# Minibinder design review: a DOD-type homing endonuclease domain-containing protein

The target was a DOD-type homing endonuclease domain-containing protein from Actinomycetes.

Target sequence, possibly a single domain: MDKYAYLLGIYLGDGCVSPVSDPGKQVWALRIFCADAYPGLIDECVEAVRAIRPDNRIRLLPLTGCTEVNSHSKHWPCLLPQHGPGRKHDRPISLEAWQREAVSEYTENFVRGLIHSDGSRSTNRVRHRLKSGDRWYEYPRYFFTNESADIMRLFTDALDRLGIEWKRSNRNNISIAKKEAVARLDEFVGPKY

Starting minibinder: PTLEELNAFFRSLDAKNERHERELYDEYIRTGMSLAEYKRKLQQLYQDHFVEDGKLFNRFMMQ

This is the structural model for those sequences.
């Protein structure tokens, strides 16, 4: 279930589940869009998909600037009941009771999946000119961006469960900038690779 | 669970769901319900399977 919580997180950010159409068949595609800049995250996504559907082929489909991690199964809709037509921010998104249980047990894996998909970690370097010479100060912070108010609430509720302080920067953005909160996220997220 | 146990679990879901679909088709033939009513019941059956199978998956994985 740790791999499932991660998969759920990355699915909510960058994934969709859509029918693969032969009208007599109930086969669905899980599609997760991973940036080419981070081959380590592509590998983690593949491992999470394999951990849940080990018998099904995983395809890596090249796109402009990203790779689609693709898996076909009859069971993706029951595993990811948040599936539906259109964009996730255009419809209600809530977890089933059994998914809330999984996220409650594996909250760090869920947050890792969300940040790997829709989050970022950046470090601002600021030069201060001092009498002793120039000093550089590093200010690492995490961001999470999502257009769905429901997915945003799932993210902030997970951070609250972990005791990680956050601030809303605007309607679609969360900032995590307190040193202790960033250090806590670095224990199980860290820079993308 | 082992990879074999997980694959066997999903095969058991397939078998259960196929049985439910056959039972509904037999009911359609036996009762003479309209094609429209049969199709509505079939779509509801698929939705019921998605809900049930998610719960069964969680139970299987958390044992």
């Amino acid at each position: 279930m740790d791999k499932y919580a991660y998969l759920l997180g990355i699915y909510l950010g960058d994934g969709c589940v859509s029918p693969v159409s032969d009208p007599g068949k109930q086969v669905w595609a899980l599609r997760i869009f991973c940036a080419d800049a981070y081959p380590g995250l592509i590998d983690e996504c593949v491992e999470a998909v394999r951990a849940i559907r080990p018998d099904n082929r995983i395809r890596l489909l090249p796109l402009t600037g990203c790779t689609e991690v693709n898996s076909h199964s009859k069971h993706w809709p029951c595993l990811l009941p948040q599936h539906g037509p259109g964009r996730k921010h255009d419809r209600p998104i809530s977890l089933e009771a059994w998914q809330r249980e999984a996220v409650s047990e594996y909250t760090e894996n869920f947050v890792r999946g969300l940040i790997h998909s829709d989050g970022s970690r950046s470090t601002n370097r600021v030069r201060h000119r001092l009498k002793s010479g120039d000093r550089w100060y590093e200010y690492p912070r995490y961001f999470f961006t999502n257009e769905s108010a429901d997915i945003m609430r799932l993210f902030t509720d997970a951070l609250d469960r972990l005791g990680i302080e956050w601030k809303r920067s605007n309607r679609n953005n969360i900032s995590i900038a307190k040193k202790e909160a960033v250090a806590r996220l670095d224990e199980f997220v860290g820079p993308k690779y | 669970p082992t990879l074999e146990e997980l694959n066997a679990f999903f095969r058991s879901l397939d078998a259960k769901n196929e049985r439910h679909e056959r039972e509904l088709y037999d009911e359609y033939i036996r009762t003479g319900m309209s094609l429209a009513e049969y199709k509505r019941k079939l779509q509801q059956l698929y939705q019921d399977h998605f809900v049930e199978d998610g719960k069964l998956f969680n139970r299987f994985m958390m044992q």

Every structure and binding outcome described here was predicted by computation rather than measured.

## F57→A

With F57→A, the binder was expected to bind about as tightly as the starting design, which remained the reference. In the binder's second helix, F57 had packed against target M1, Y4, I52, L79 and W98, whereas alanine reached only C78. The binder shifted, bringing its F10 against target C78 and moving its L3 from target P54 to M1 and K3. This rearrangement may have compensated for the missing ring.

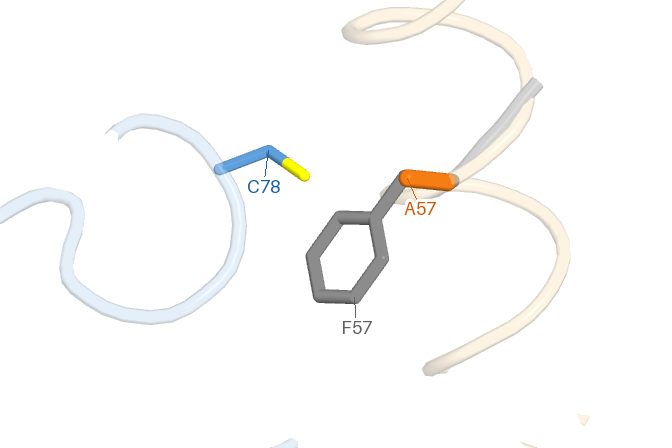
F57→A near target C78, with the old binder overlaid on the new pose, the old side chain gray, the new one orange and target residues blue. Only one of the repeated predictions is pictured each time, with dashes for its possible hydrogen bonds; some don't hold up in repeat predictions, and the text doesn't count them.

## N7→Y

Predicted binding under N7→Y was preserved, and the reference stood. Asparagine, in the first helix, had hydrogen-bonded to the backbone of target D55; tyrosine bonded to the A51 backbone instead and lay against A51 and P54. The pose moved, loosening the hold of binder L3 and L6 but forming a salt bridge from binder E21 to target K74. Gains and losses apparently balanced.

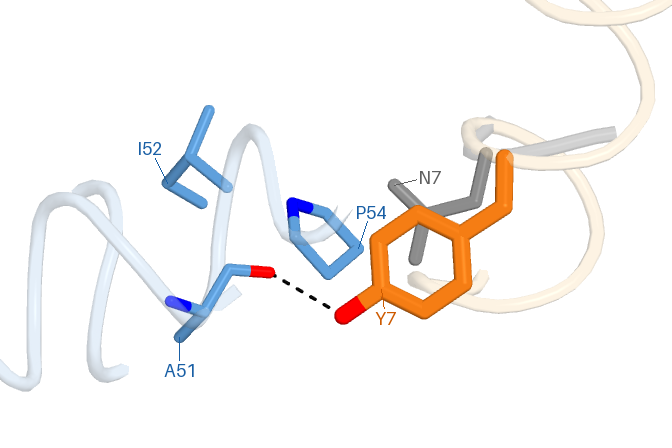
N7→Y with target A51, I52 and P54, the old binder overlaid on the new pose.

## Y46→N and F50→W

With Y46→N and F50→W, the candidate was predicted to rank alongside the reference, and was not adopted. Both changes lay in the second helix. Asparagine replaced the tyrosine's packing against target Q26 with a hydrogen bond. Tryptophan kept the phenylalanine's contacts with target W28, P77 and C78 and added H83. This candidate alone could not distinguish two neutral changes from two that cancelled.

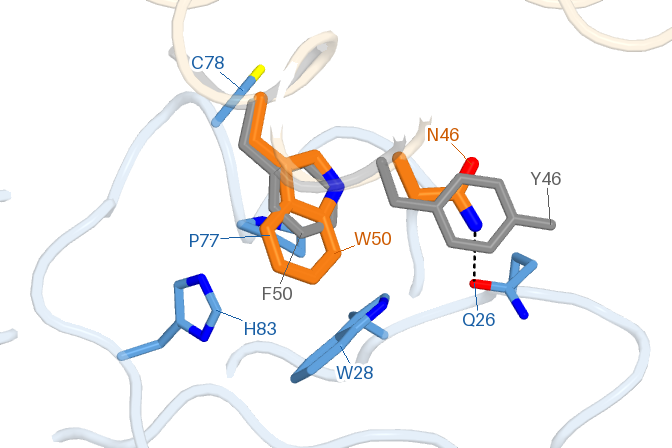
Y46→N and F50→W with target Q26, W28, P77, C78 and H83.

## F50→W

The F50→W variant showed better predicted binding and became the reference. Tryptophan again reached target H83 as well as W28, P77 and C78. Its broader ring or its ring NH may have suited this partly polar patch. The comparison with the preceding candidate suggested that Y46→N had offset the benefit, with a hydrogen bond to target Q26 being a poor substitute for aromatic packing.

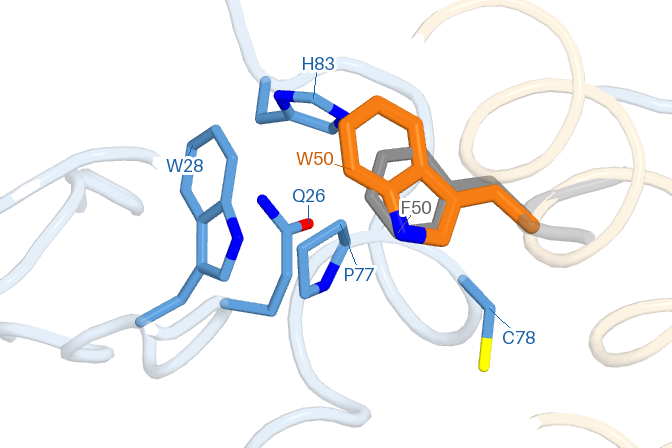
F50→W with target Q26, W28, P77, C78 and H83.

## L3→K and N58→F

The computed effect of L3→K with N58→F was an increase in binding, and both entered the reference. Near the binder's N-terminus, lysine rested on target P54 as leucine had. Toward the end of the second helix, N58 had touched target W98 and hydrogen-bonded to E101; phenylalanine gave up that bond and packed against M1, W98, E101 and A102. Covering more nonpolar surface was a plausible source of the gain, but neither change was tested alone.

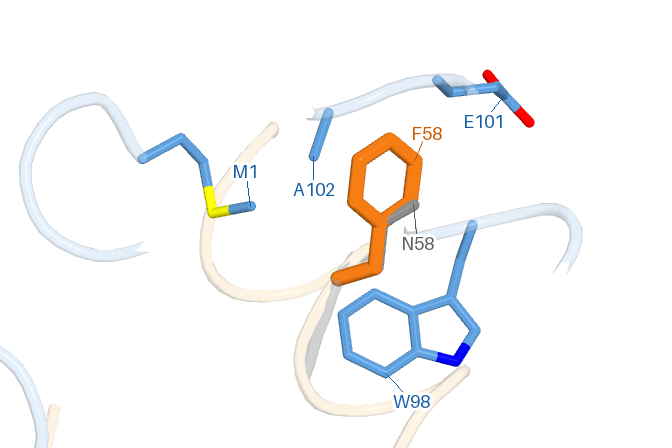
N58→F with target M1, W98, E101 and A102.

## G54→L

With G54→L, the binder was expected to bind far less tightly, so glycine stayed. This second-helix residue had only grazed target C78 and W98. Leucine pressed against C78 and the binder moved: its K3 and L6 left target P54, and its N7 lost the hydrogen bond to D55. New salt bridges, from binder R11 and E21 to target D55 and K74 respectively, did not make up for this. The helix probably sat too close to the target here to admit a bulky side chain.

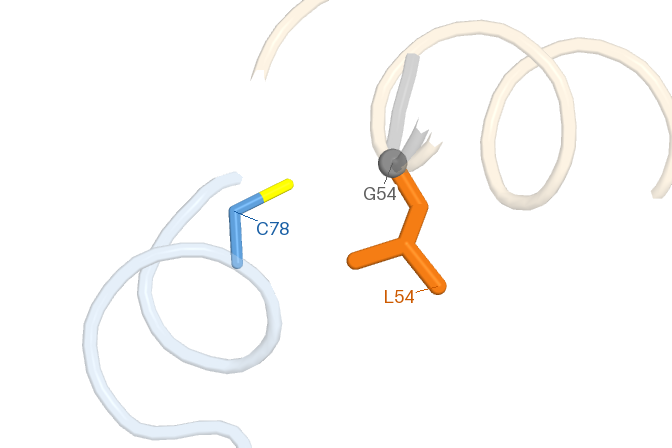
G54→L near target C78, the old binder overlaid on the new pose.

## K3→P and F57→L

Modelled binding under K3→P and F57→L was severely impaired, and neither was kept. Proline still touched target P54, but L57 retained only L79 from the ring's hydrophobic cluster, losing M1, Y4, I52 and W98. That loss was a possible cause, though proline could also have disturbed the start of the first helix. Alanine had been tolerated at position 57, albeit in the starting design and with a shifted pose, so side-chain size alone was not a sufficient explanation.

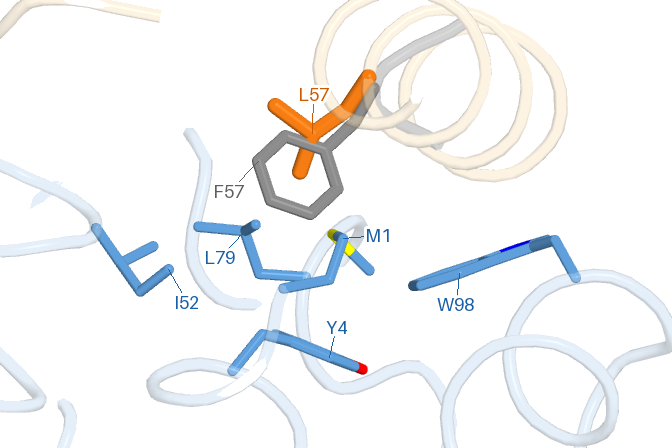
F57→L with target M1, Y4, I52, L79 and W98.

## F10→W

With F10→W, the candidate likely ranked level with the reference, which was retained. In the middle of the first helix, tryptophan preserved the packing against target R53, H75 and L79 and added a hydrogen bond to the I52 backbone. Binder L13 meanwhile lost touch with target H75. The site seemed to accept either aromatic ring, with no net reward for the extra bond.

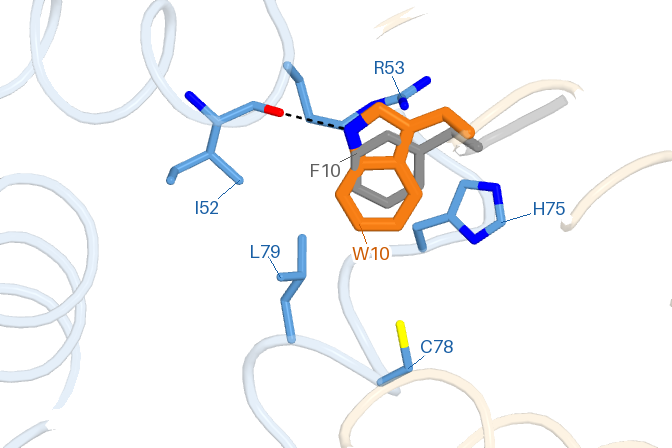
F10→W with target I52, R53, H75, C78 and L79.

## M62→E

The M62→E variant showed essentially unchanged predicted binding and was set aside. Methionine, near the binder's C-terminus, had lain against target M1. Glutamate dropped that contact and sat near the like charge of target E105. Neither seemed to cost much, perhaps because a residue at the end of a helix can move and stay solvated.

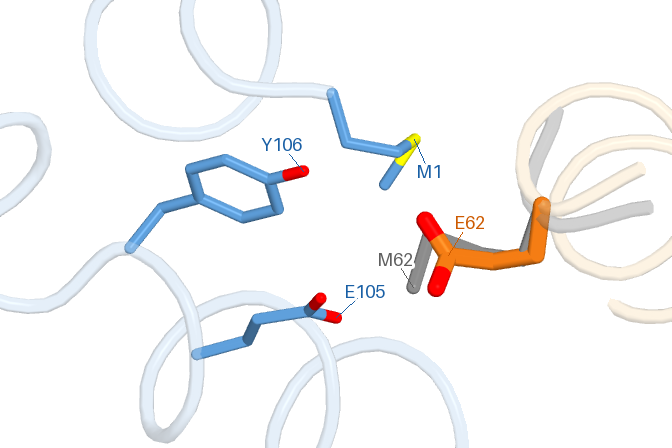
M62→E with target M1, E105 and Y106.

## L6→I

No appreciable difference in binding was computed for L6→I, and leucine stayed. In the first helix, leucine had touched target I52 and P54, while the β-branched isoleucine met only P54. The contact with I52 therefore appeared dispensable in this setting.

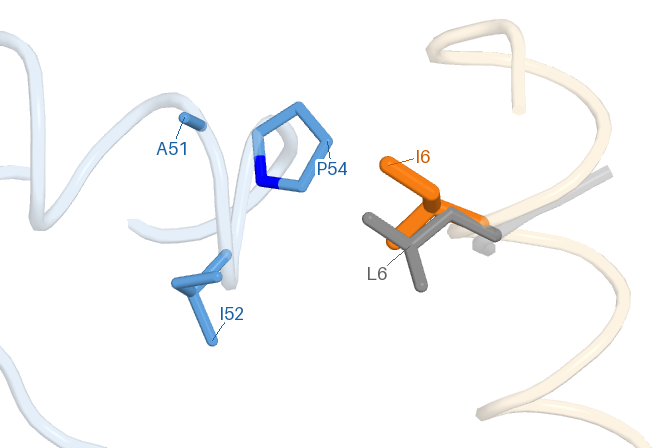
L6→I with target A51, I52 and P54.

## L13→F and F58→M

With L13→F and F58→M, the binder was expected to bind much more weakly, and the reference held. Phenylalanine at position 13, in the first helix, packed against target H75 as leucine had. Methionine at 58 kept target W98, E101 and A102 but lost M1. A flexible chain may have covered this patch less well than a flat ring, or F13 may have crowded H75. The modest difference in contacts did not explain so large a drop.

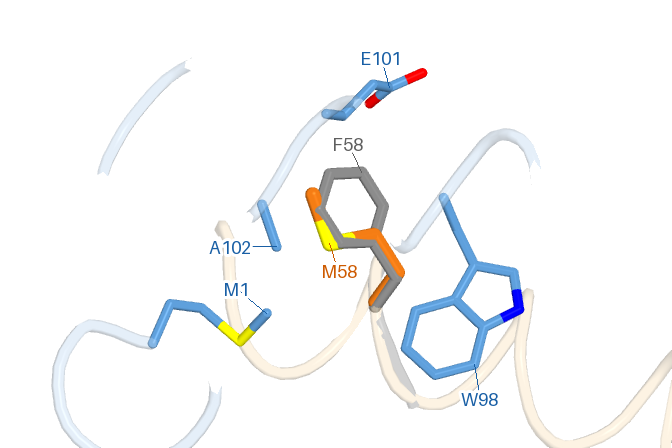
F58→M with target M1, W98, E101 and A102.

## F10→V

Predicted binding under F10→V was sharply impaired, so phenylalanine stayed. Valine still met target R53 and H75 but fell short of L79. The effect spread: binder L6 lost target I52, and binder F57 traded target Y4 and I52 for H75 and C78. Given that tryptophan had been tolerated, a large ring at position 10 probably both filled its own site and supported the packing of its neighbours.

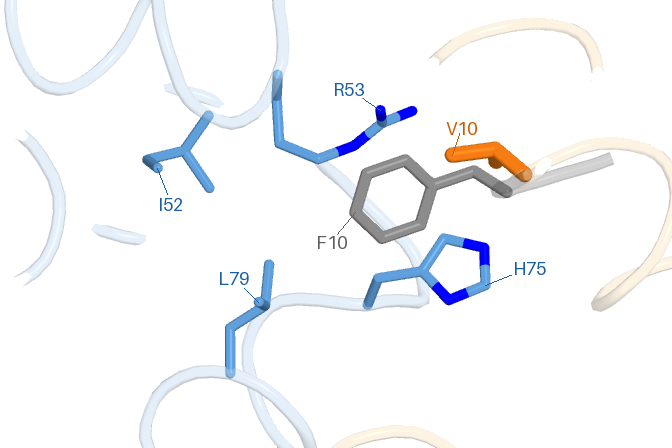
F10→V with target I52, R53, H75 and L79.

## Y46→S and F57→L

With Y46→S and F57→L, the candidate was predicted to rank far below the reference and was dropped. The pair removed two rings from the second helix, one facing target Q26 and the other the cluster around Y4 and L79. The complex could not be modelled reliably, so no new contacts could be assigned and neither change could be singled out.

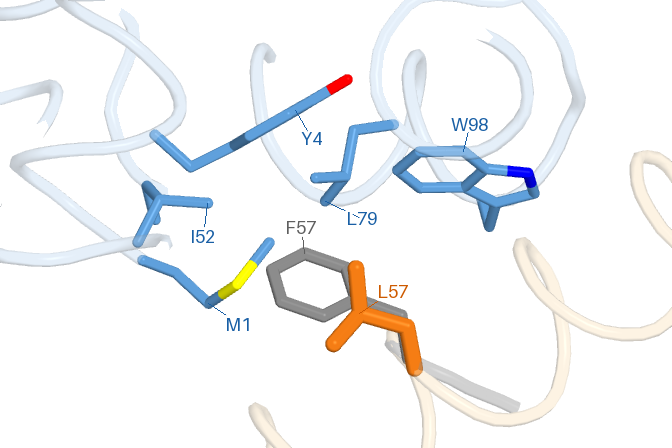
F57→L with target M1, Y4, I52, L79 and W98.

## W50→H

The W50→H variant showed about the same predicted binding, and tryptophan was retained. Histidine kept target P77 and C78 but lost W28 and H83. Reaching H83 was thus unlikely to be the whole reason for tryptophan's earlier benefit. Both side chains offer an aromatic ring with an NH group, but the contacts did not show why they performed alike.

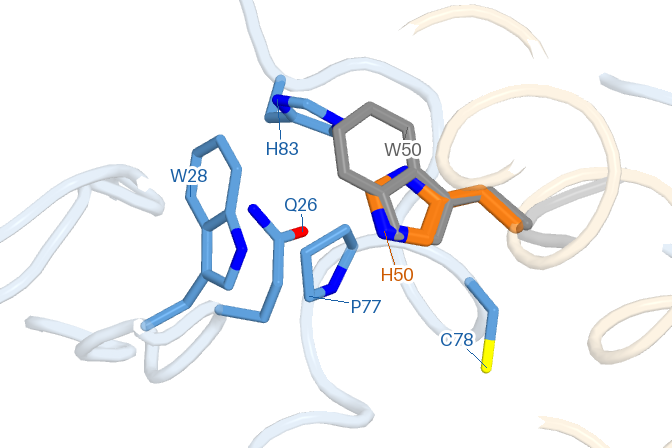
W50→H with target Q26, W28, P77, C78 and H83.

## K55→H and F57→L

The computed effect of K55→H with F57→L was a large decrease in binding, and neither was carried forward. Position 55, in the second helix, only brushed target W98 with either side chain, while L57 again held only L79. Leucine at 57 had now accompanied a steep decline with three different partner changes. That made it the likely common cause, although it was never isolated.

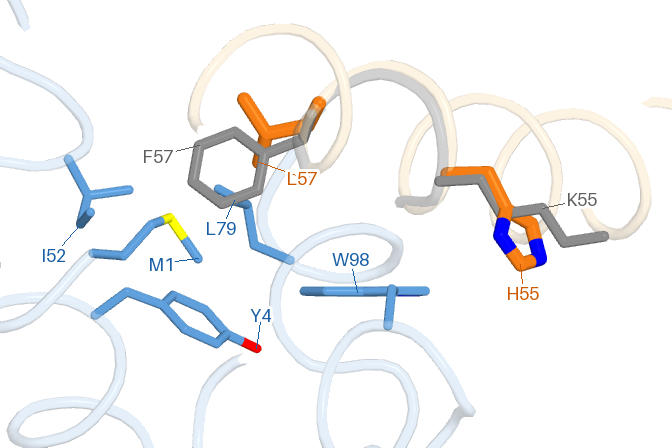
F57→L and K55→H with target M1, Y4, I52, L79 and W98.

## K3→F

With K3→F, the binder was expected to bind just as tightly, and lysine stayed. Phenylalanine extended the contact from target P54 to R50 and A51. The added packing brought no clear benefit, perhaps because this end of the first helix lay at the exposed rim of the interface.

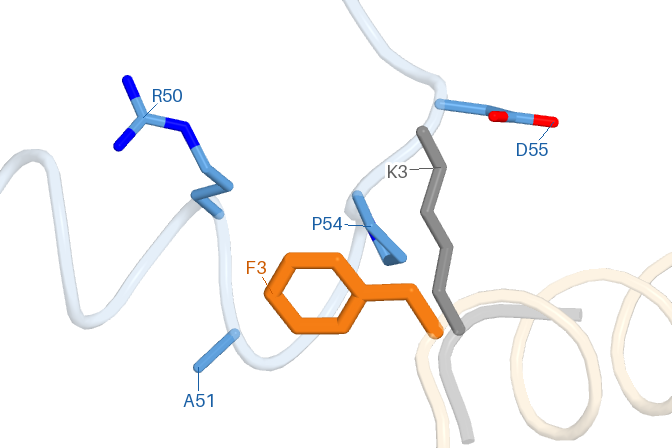
K3→F with target R50, A51, P54 and D55.

## D14→G and G54→A

Modelled binding under D14→G and G54→A was greatly impaired, leaving the reference in place. Glycine at 14 removed a hydrogen bond to target H75 and may have destabilized the first helix. Alanine at 54 packed against target C78 and W98, while binder F58 lost target A102. Crowding at position 54 would fit the leucine result, but either change could have been responsible.

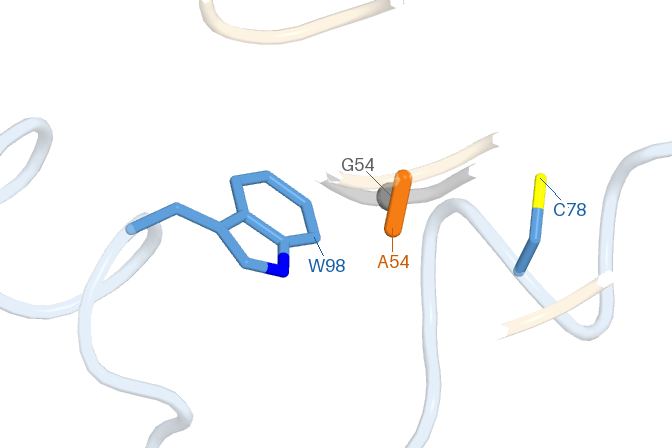
G54→A with target C78 and W98.

## The resulting design

The best design combined L3→K, F50→W and N58→F. It was predicted to bind far better than the starting design, with a confidently modelled interface.

Final sequence: PTKEELNAFFRSLDAKNERHERELYDEYIRTGMSLAEYKRKLQQLYQDHWVEDGKLFFRFMMQ

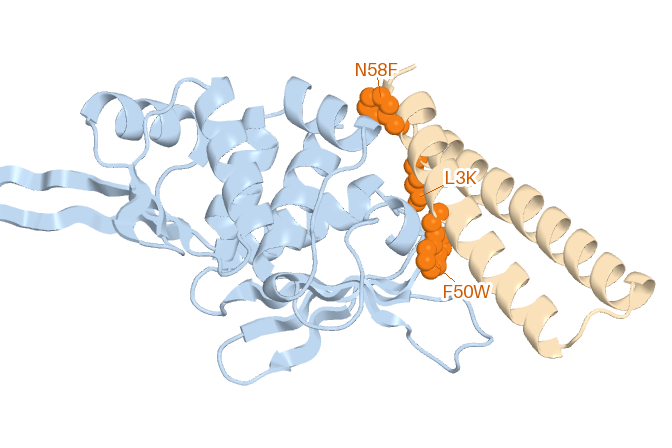
The whole final complex, with the target pale blue, the binder pale orange and the side chains that differ from the start as orange spheres.

## What the target wants from a binder

The predictions favored a two-helix binding face carried by aromatic side chains. Binder position 10 needed a large ring, phenylalanine or tryptophan, against target R53, H75 and L79. Position 50 did well with tryptophan or histidine over target P77 and C78. Phenylalanine was the best-supported choice at 57, in the cluster of target M1, Y4, I52, L79 and W98, and at 58, beside target W98 and A102, although the support for both came from paired changes.

The predictions also favored keeping glycine at binder position 54 and, less certainly, Y46 against target Q26 and D14 bonded to target H75. Binder positions 3, 6, 7 and 62 tolerated substitutions without clear gain. The changes to avoid were a small side chain at 10, bulk at 54 and probably leucine at 57. Extra contacts or hydrogen bonds did not by themselves improve predicted binding.